Nanobody replacements against a cupin domain from Faecalibacillus intestinalis

The binder covers a largely hydrophobic patch of strands on this cupin type-2 domain-containing protein, bordered by loops and several lysines. Every structure and effect described here is computed: a prediction, not an assay, decides each outcome.

Target: MFETEDEDLKYTLKWLVPNSQKNDMEPIIITLQPGGQYKEDKPHEGEEFGYVLTGSIFLHLGDKKNKVRKGESFYFKPRANHYISNPGKNEAKVVWVSTPPMF

Starting nanobody: QVQLVESGGGLVQAGGSLRLSCAASGSISSFLFMGWYRQAPGKQRDFLAVIFSNGVTDYADSVKGRFTISRDNAKNTAYLQMNSLKVEDTAVYYCAAVRLSSGIQKYWGQGTQVTVSS

In silico complex, binder last:
């Protein structure tokens, strides 16, 4: 199982499908500590989907910011800079899928 | 339409073990993931564990080391093995699943009661 951690951005990321570069989808599970976020990603073709397992996150898509709570999902075509953040006091866990693989 | 039915709940003494089952009315091989949640009276539904179609798992810190999620594709069933149970584990336990096809399909069971007595 492939796994990484970023101490500055306060996340742990697990890849769910090793060597996904040949696949159309790249599913991950990301855990954001309080105050954590994923790195900002540039626009690309494709689709992204997420499901919040626990906690809450904000989905940043360009200048827009949308709160997504546990049990809720999000979907977008990434035509703007995008990332997720956890400004809350509890850890958040998110299943996040990108087509094409971008993580 | 897939239905999820939880079973295996009941009354158990603190320190004991219990195994919950979540039977699906259709194949679970098409689910991206299945998971377990619980809800104690007056509280929000809390995440416990998730298992993905490839067998990868993750857990809430509060149950890590005590609870184990697993699945059996042949029986279309997911399980939650709960060991070292505490009174604070008393709750209704819910099974959940997500399938990604032409959209996001979310499924919830109706729940099974677990009561842990001291």

Numbering runs sequentially along each chain, not by an antibody scheme. The nanobody's CDR1 and CDR3 lie over target F49 and Y51, its CDR2 reaches L16, I29, K14 and K93, and its framework meets L53 and K70. Replacements are always in the binder, and each mutant is compared with the parent sequence, the best design up to that point.

V56G/Q105E loosens the predicted hold on the target. In CDR2, V56 rests against target M1 and L16, and glycine removes that side chain. Q105, in CDR3, has no steady partner. Lost packing is a plausible cause, but the mutant has no reliable pose to confirm it.

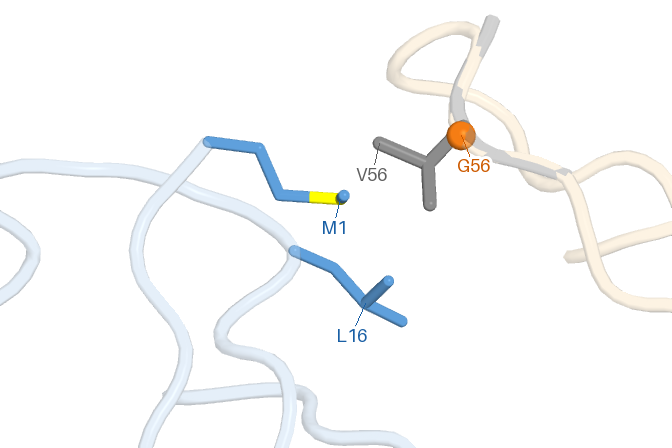
V56G overlaid on the parent pose near M1 and L16, with the old side chain gray, the new one orange and target residues blue. These views use one predicted model apiece and draw its polar contacts as dashes; only those that persist from model to model count as bonds in the text.

With V56G/K106E, modelled engagement wanes. Besides the same glycine, this mutant reverses the charge of CDR3's K106, which lies against target Y51 and hydrogen-bonds to S73. The pose is again uncertain, and either replacement could be responsible.

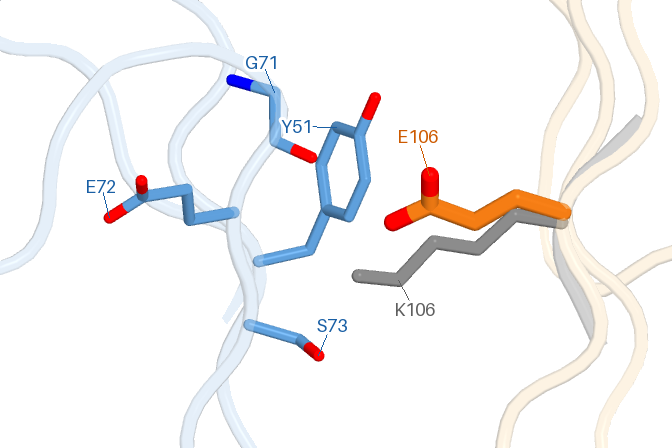
K106E overlaid on the parent pose near target Y51, G71 and S73.

After F52Y/V56I, predicted affinity is lower, with no dependable pose. F52 in CDR2 sits among target L16, I29 and V95, nonpolar surroundings that may not suit a hydroxyl. Isoleucine also adds bulk beside target M1 and L16.

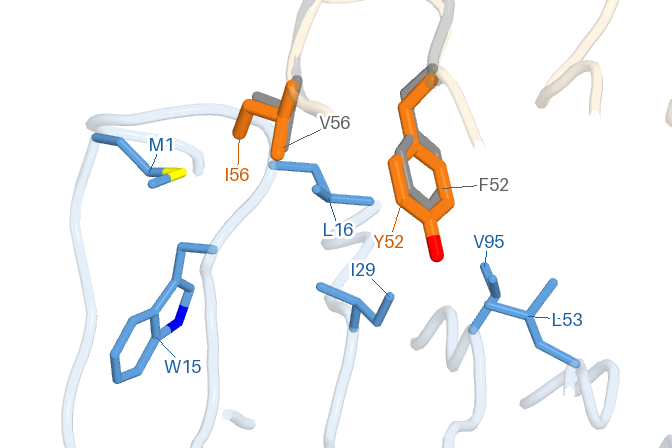
F52Y/V56I overlaid on the parent pose near target M1, L16, I29 and V95.

Introducing V56S/I104A is expected to weaken binding. Both hydrophobic side chains shrink, V56 at target M1 and L16, and CDR3's I104 at F49 and S73. Thinner packing could explain the loss, though the mutant cannot be placed confidently.

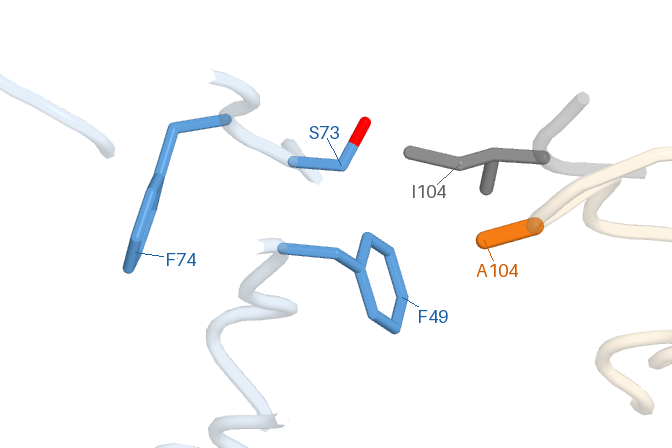
I104A overlaid on the parent pose near target F49, S73 and F74.

L32M/I104V makes little difference to predicted complex formation. L32 in CDR1 and I104 both touch target F49, and both stay nonpolar. The pose is uncertain, so this is only weak evidence of tolerance, and the starting sequence remains the parent.

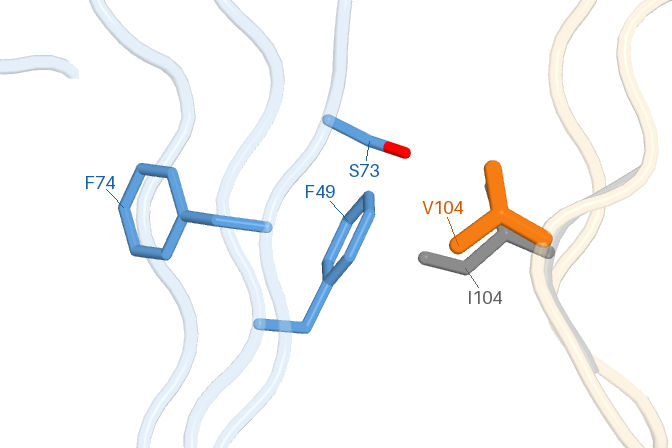
I104V beside target F49, S73 and F74.

N54G/L100F tightens the modelled hold and becomes the parent sequence. Glycine gives up the hydrogen bond from CDR2's N54 to the backbone of target L16. In CDR3, F100 keeps the leucine's partners, target M25 and F49. An aromatic ring may pack better there, or glycine may relax CDR2, but the two effects are not separated.

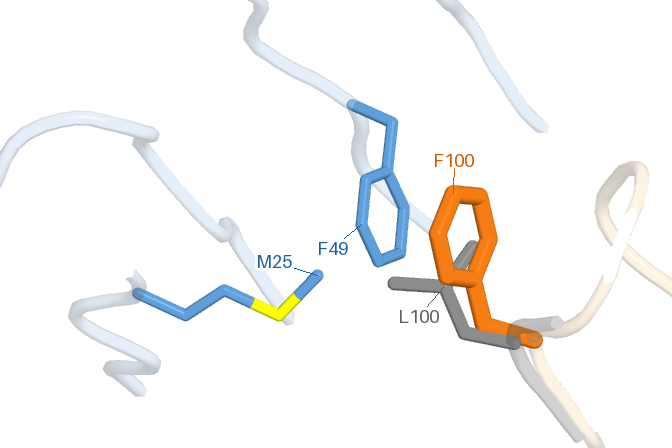
L100F beside target M25 and F49.

With F52L, predicted engagement intensifies, and the replacement is carried forward. Leucine keeps target I29 and V95 while trading L16 for P27 and I28. Nearby, binder V56 gains target W15, and D58 adds packing to its salt bridges with K14 and K93. The smaller side chain probably lets CDR2 settle more closely.

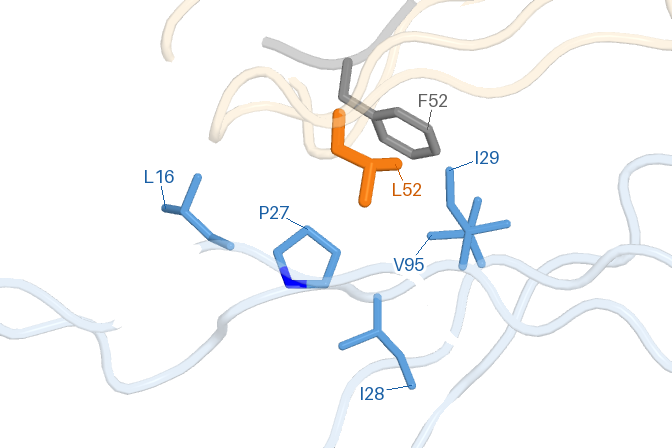
F52L among target L16, P27, I28, I29 and V95.

After D58E/I104N, computed affinity is far lower and no credible pose emerges. D58 touches target I29 and bridges K14 and K93, an arrangement that a longer acid may upset despite its identical charge. Asparagine also puts a polar group against target F49.

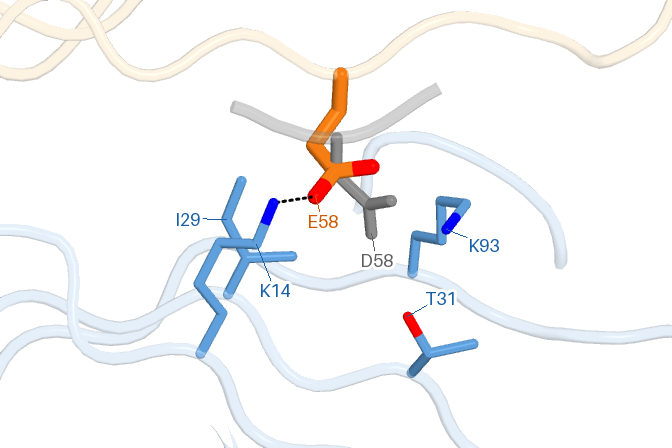
D58E beside target K14, I29, T31 and K93.

Introducing L52I/S53Y is predicted to cut binding sharply. Isoleucine moves the branch point of a side chain fitted against target P27, I28, I29 and V95, while tyrosine greatly enlarges S53, which only grazes P27. Crowding is possible, but the pose is too uncertain to tell.

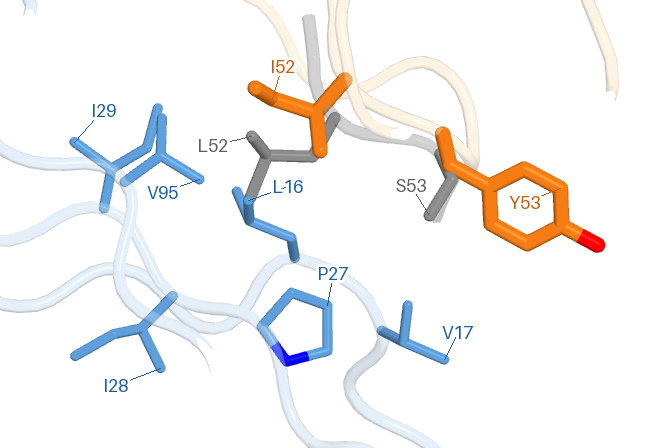
L52I/S53Y near target P27, I28, I29 and V95.

G54Y/D58E brings a large loss in predicted complex formation, again without a trustworthy pose. A ring replaces the glycine that brushes target L16, and the acid between target K14 and K93 lengthens. Both D58E mutants fare badly, although neither isolates that replacement.

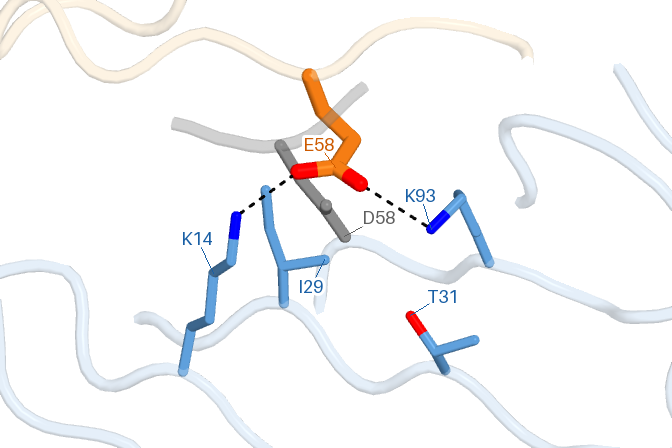
D58E near target K14, I29 and K93.

F33Y leaves the predicted hold far looser. F33 in CDR1 nestles against target Y51, L53 and V95. No firm pose remains, but the only addition is a hydroxyl, which suggests that this site lacks the room or a polar partner for it.

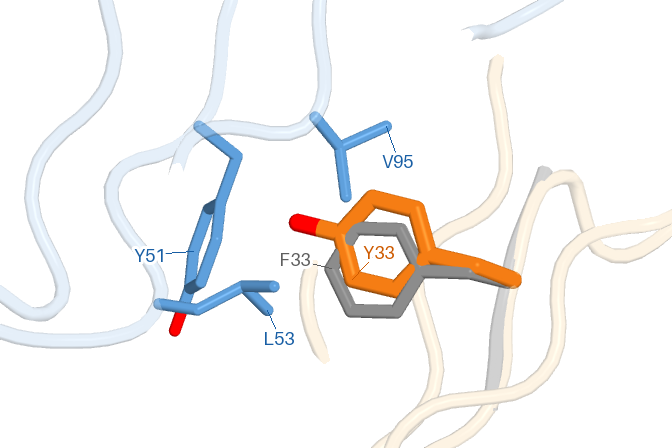
F33Y overlaid on the parent pose near target Y51, L53 and V95.

With G54F/Y59W, modelled engagement falls steeply. F54 reaches target L16, N23 and P27, while CDR2's W59 only skims K93, as the tyrosine did. Binder L32 gains target P27 and V97, and V56 gains I29, but F100 loses M25. The added contacts do not explain so large a decline.

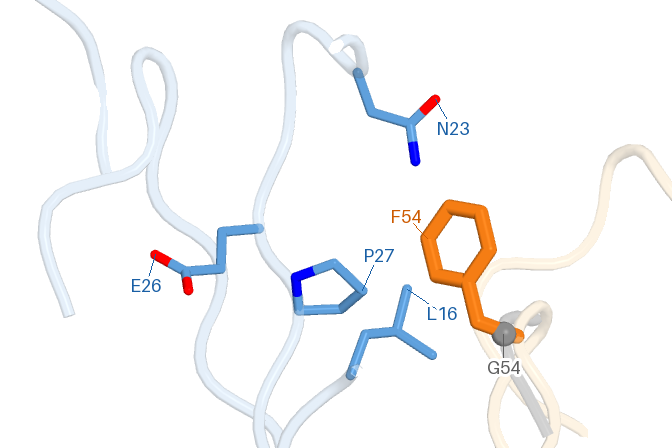
G54F beside target L16, N23, E26 and P27.

After S53P/I104N, predicted affinity is lower. Proline loses the serine's faint contact with target P27, and N104 retains only a light touch on F49 and S73, although binder L32 gains V95 and V97. Weaker packing at 104 or a stiffer CDR2 could account for this. The loss is milder than with D58E/I104N, adding to the suspicion of D58E.

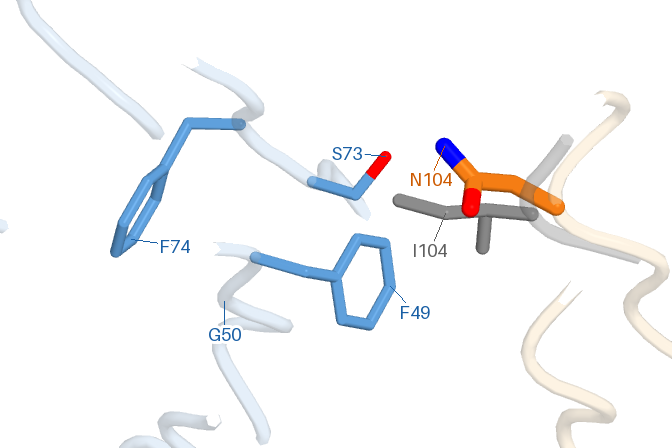
I104N beside target F49, S73 and F74.

Introducing L32I/K106T is expected to raise binding, and this mutant becomes the parent sequence. I32 keeps target F49 and adds P27. In the outgoing parent, K106 lies on target Y51 and hydrogen-bonds to the G71 backbone, whereas threonine drops that bond and hardly meets Y51. Better CDR1 packing may outweigh the loss, though neither replacement is tested alone.

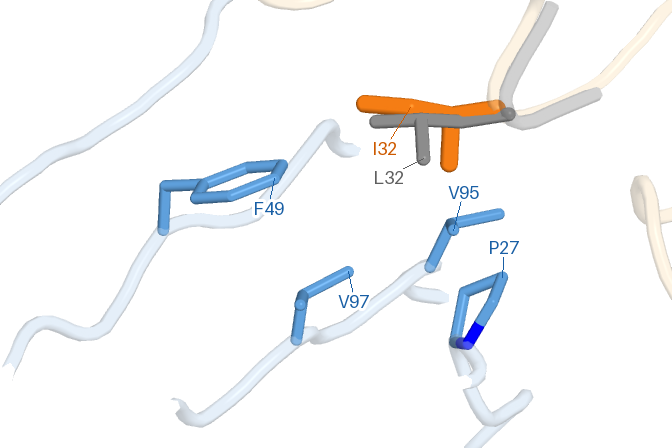
L32I near target P27, F49, V95 and V97.

F33M/Y59F brings a loss in modelled complex formation. Methionine holds target Y51 and L53 but lets go of V95. F59 remains peripheral at target K93, and binder V56 gains I29. The likelier cause is that a flexible chain fills the site at 33 less well than a ring.

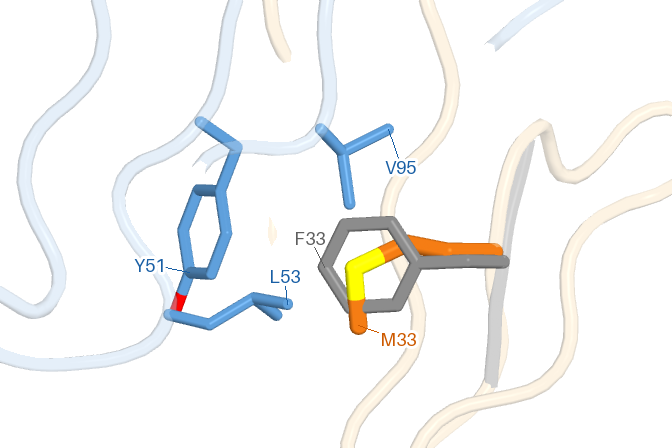
F33M beside target Y51, L53 and V95.

I104V leaves the predicted hold about as it was and is not carried forward. Valine keeps target S73 but no longer reaches F49, so that particular contact appears dispensable in this parent.

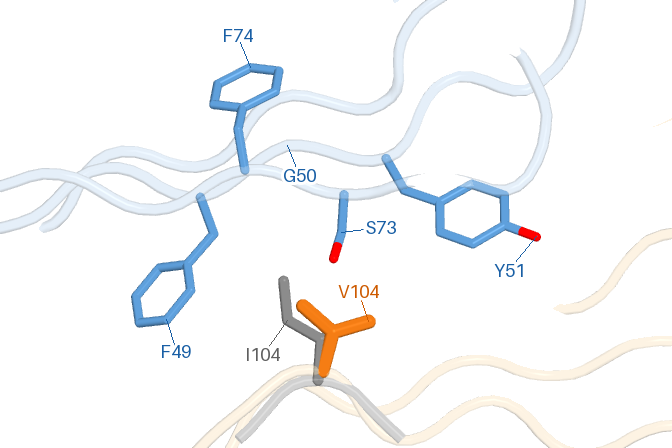
I104V near target F49, Y51 and S73.

With F33L, computed engagement drops greatly. Leucine keeps target Y51 and V95 but misses L53. Binder T106 gains target Y51, while V56 loses K14. Hydrophobicity alone seems insufficient at 33, since leucine and methionine each leave out part of the surface that phenylalanine spans.

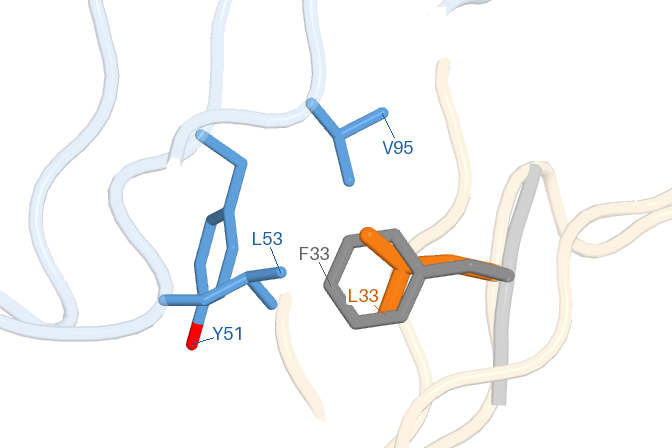
F33L beside target Y51, L53 and V95.

After F33G/V56Q, predicted affinity is far lower, with no convincing pose. Glycine removes the ring from target Y51, L53 and V95, and glutamine makes a polar residue of the valine lying along M1, K14, W15 and L16. The other results at 33 suggest that losing the ring could be enough.

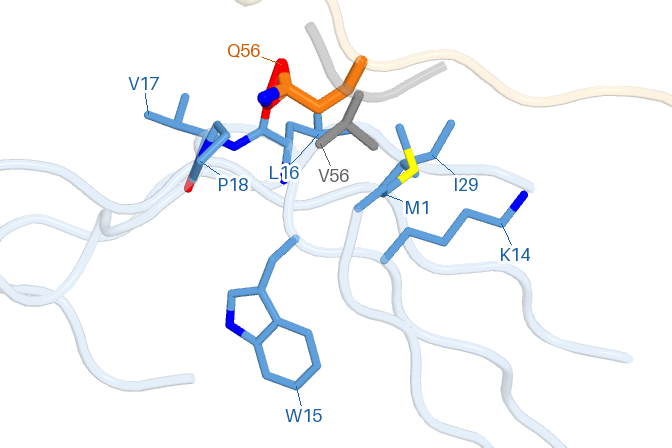
V56Q near target M1, K14, W15 and L16.

Introducing L52V/I104L is predicted to reduce binding severely. V52 keeps target P27 and I29 but loses I28 and V95, while L104 retains F49 and S73. Binder I32 also loses target P27, and D58 no longer packs against K93. Valine's short reach is the likelier problem, though it is not isolated.

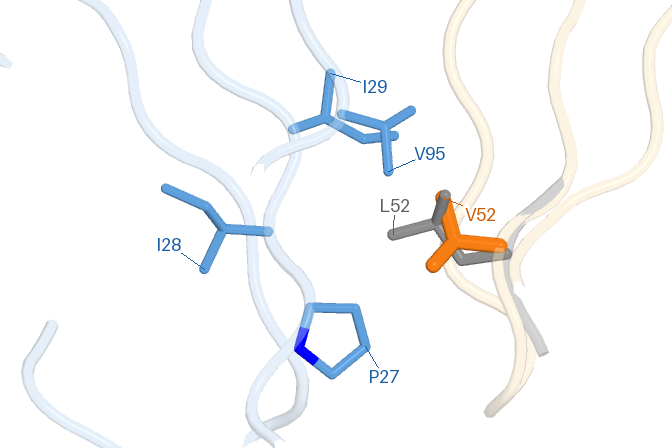
L52V among target P27, I28, I29 and V95.

The best design overall carries L32I/F52L/N54G/L100F/K106T. It is predicted to bind far better than the start, with a confidently modelled interface.

Final nanobody: QVQLVESGGGLVQAGGSLRLSCAASGSISSFIFMGWYRQAPGKQRDFLAVILSGGVTDYADSVKGRFTISRDNAKNTAYLQMNSLKVEDTAVYYCAAVRFSSGIQTYWGQGTQVTVSS

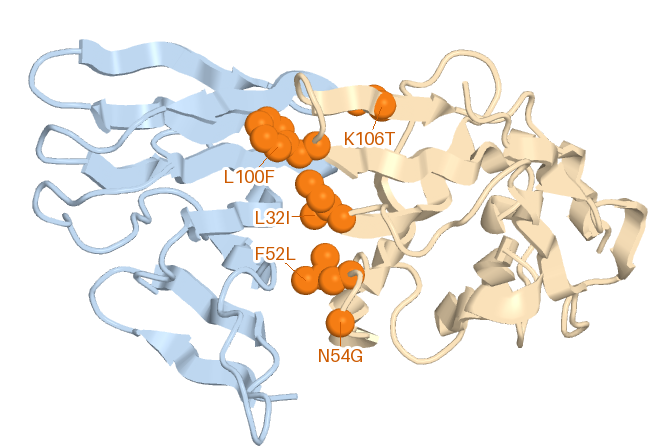
The final complex, with the target pale blue, the binder pale orange and side chains that differ from the start as orange spheres.

Against this target, the predictions favor closely fitted hydrophobic side chains. The clearest preferences are phenylalanine at binder 33, spanning target Y51, L53 and V95, and leucine at 52, against P27, I28, I29 and V95. Around target F49, the best design uses I32 and F100, the latter also meeting Y75 in the final model, while 104 accepts isoleucine or valine. Paired replacements give weaker support for keeping V56 along target M1 and K14 to L16, D58 between K14 and K93, and a small residue at 54.

The framework contacts persist but are untested: binder F47 and nearby CDR2 residue V50 cover target L53, Y37 hydrogen-bonds to its backbone, and Q44 and R45 bond to K70. Binder D61 remains close to the like-charged target E91. The predictions argue most firmly against replacing F33, and more tentatively against isoleucine or valine at 52, rings at 53 or 54, glutamate at 58 and asparagine at 104.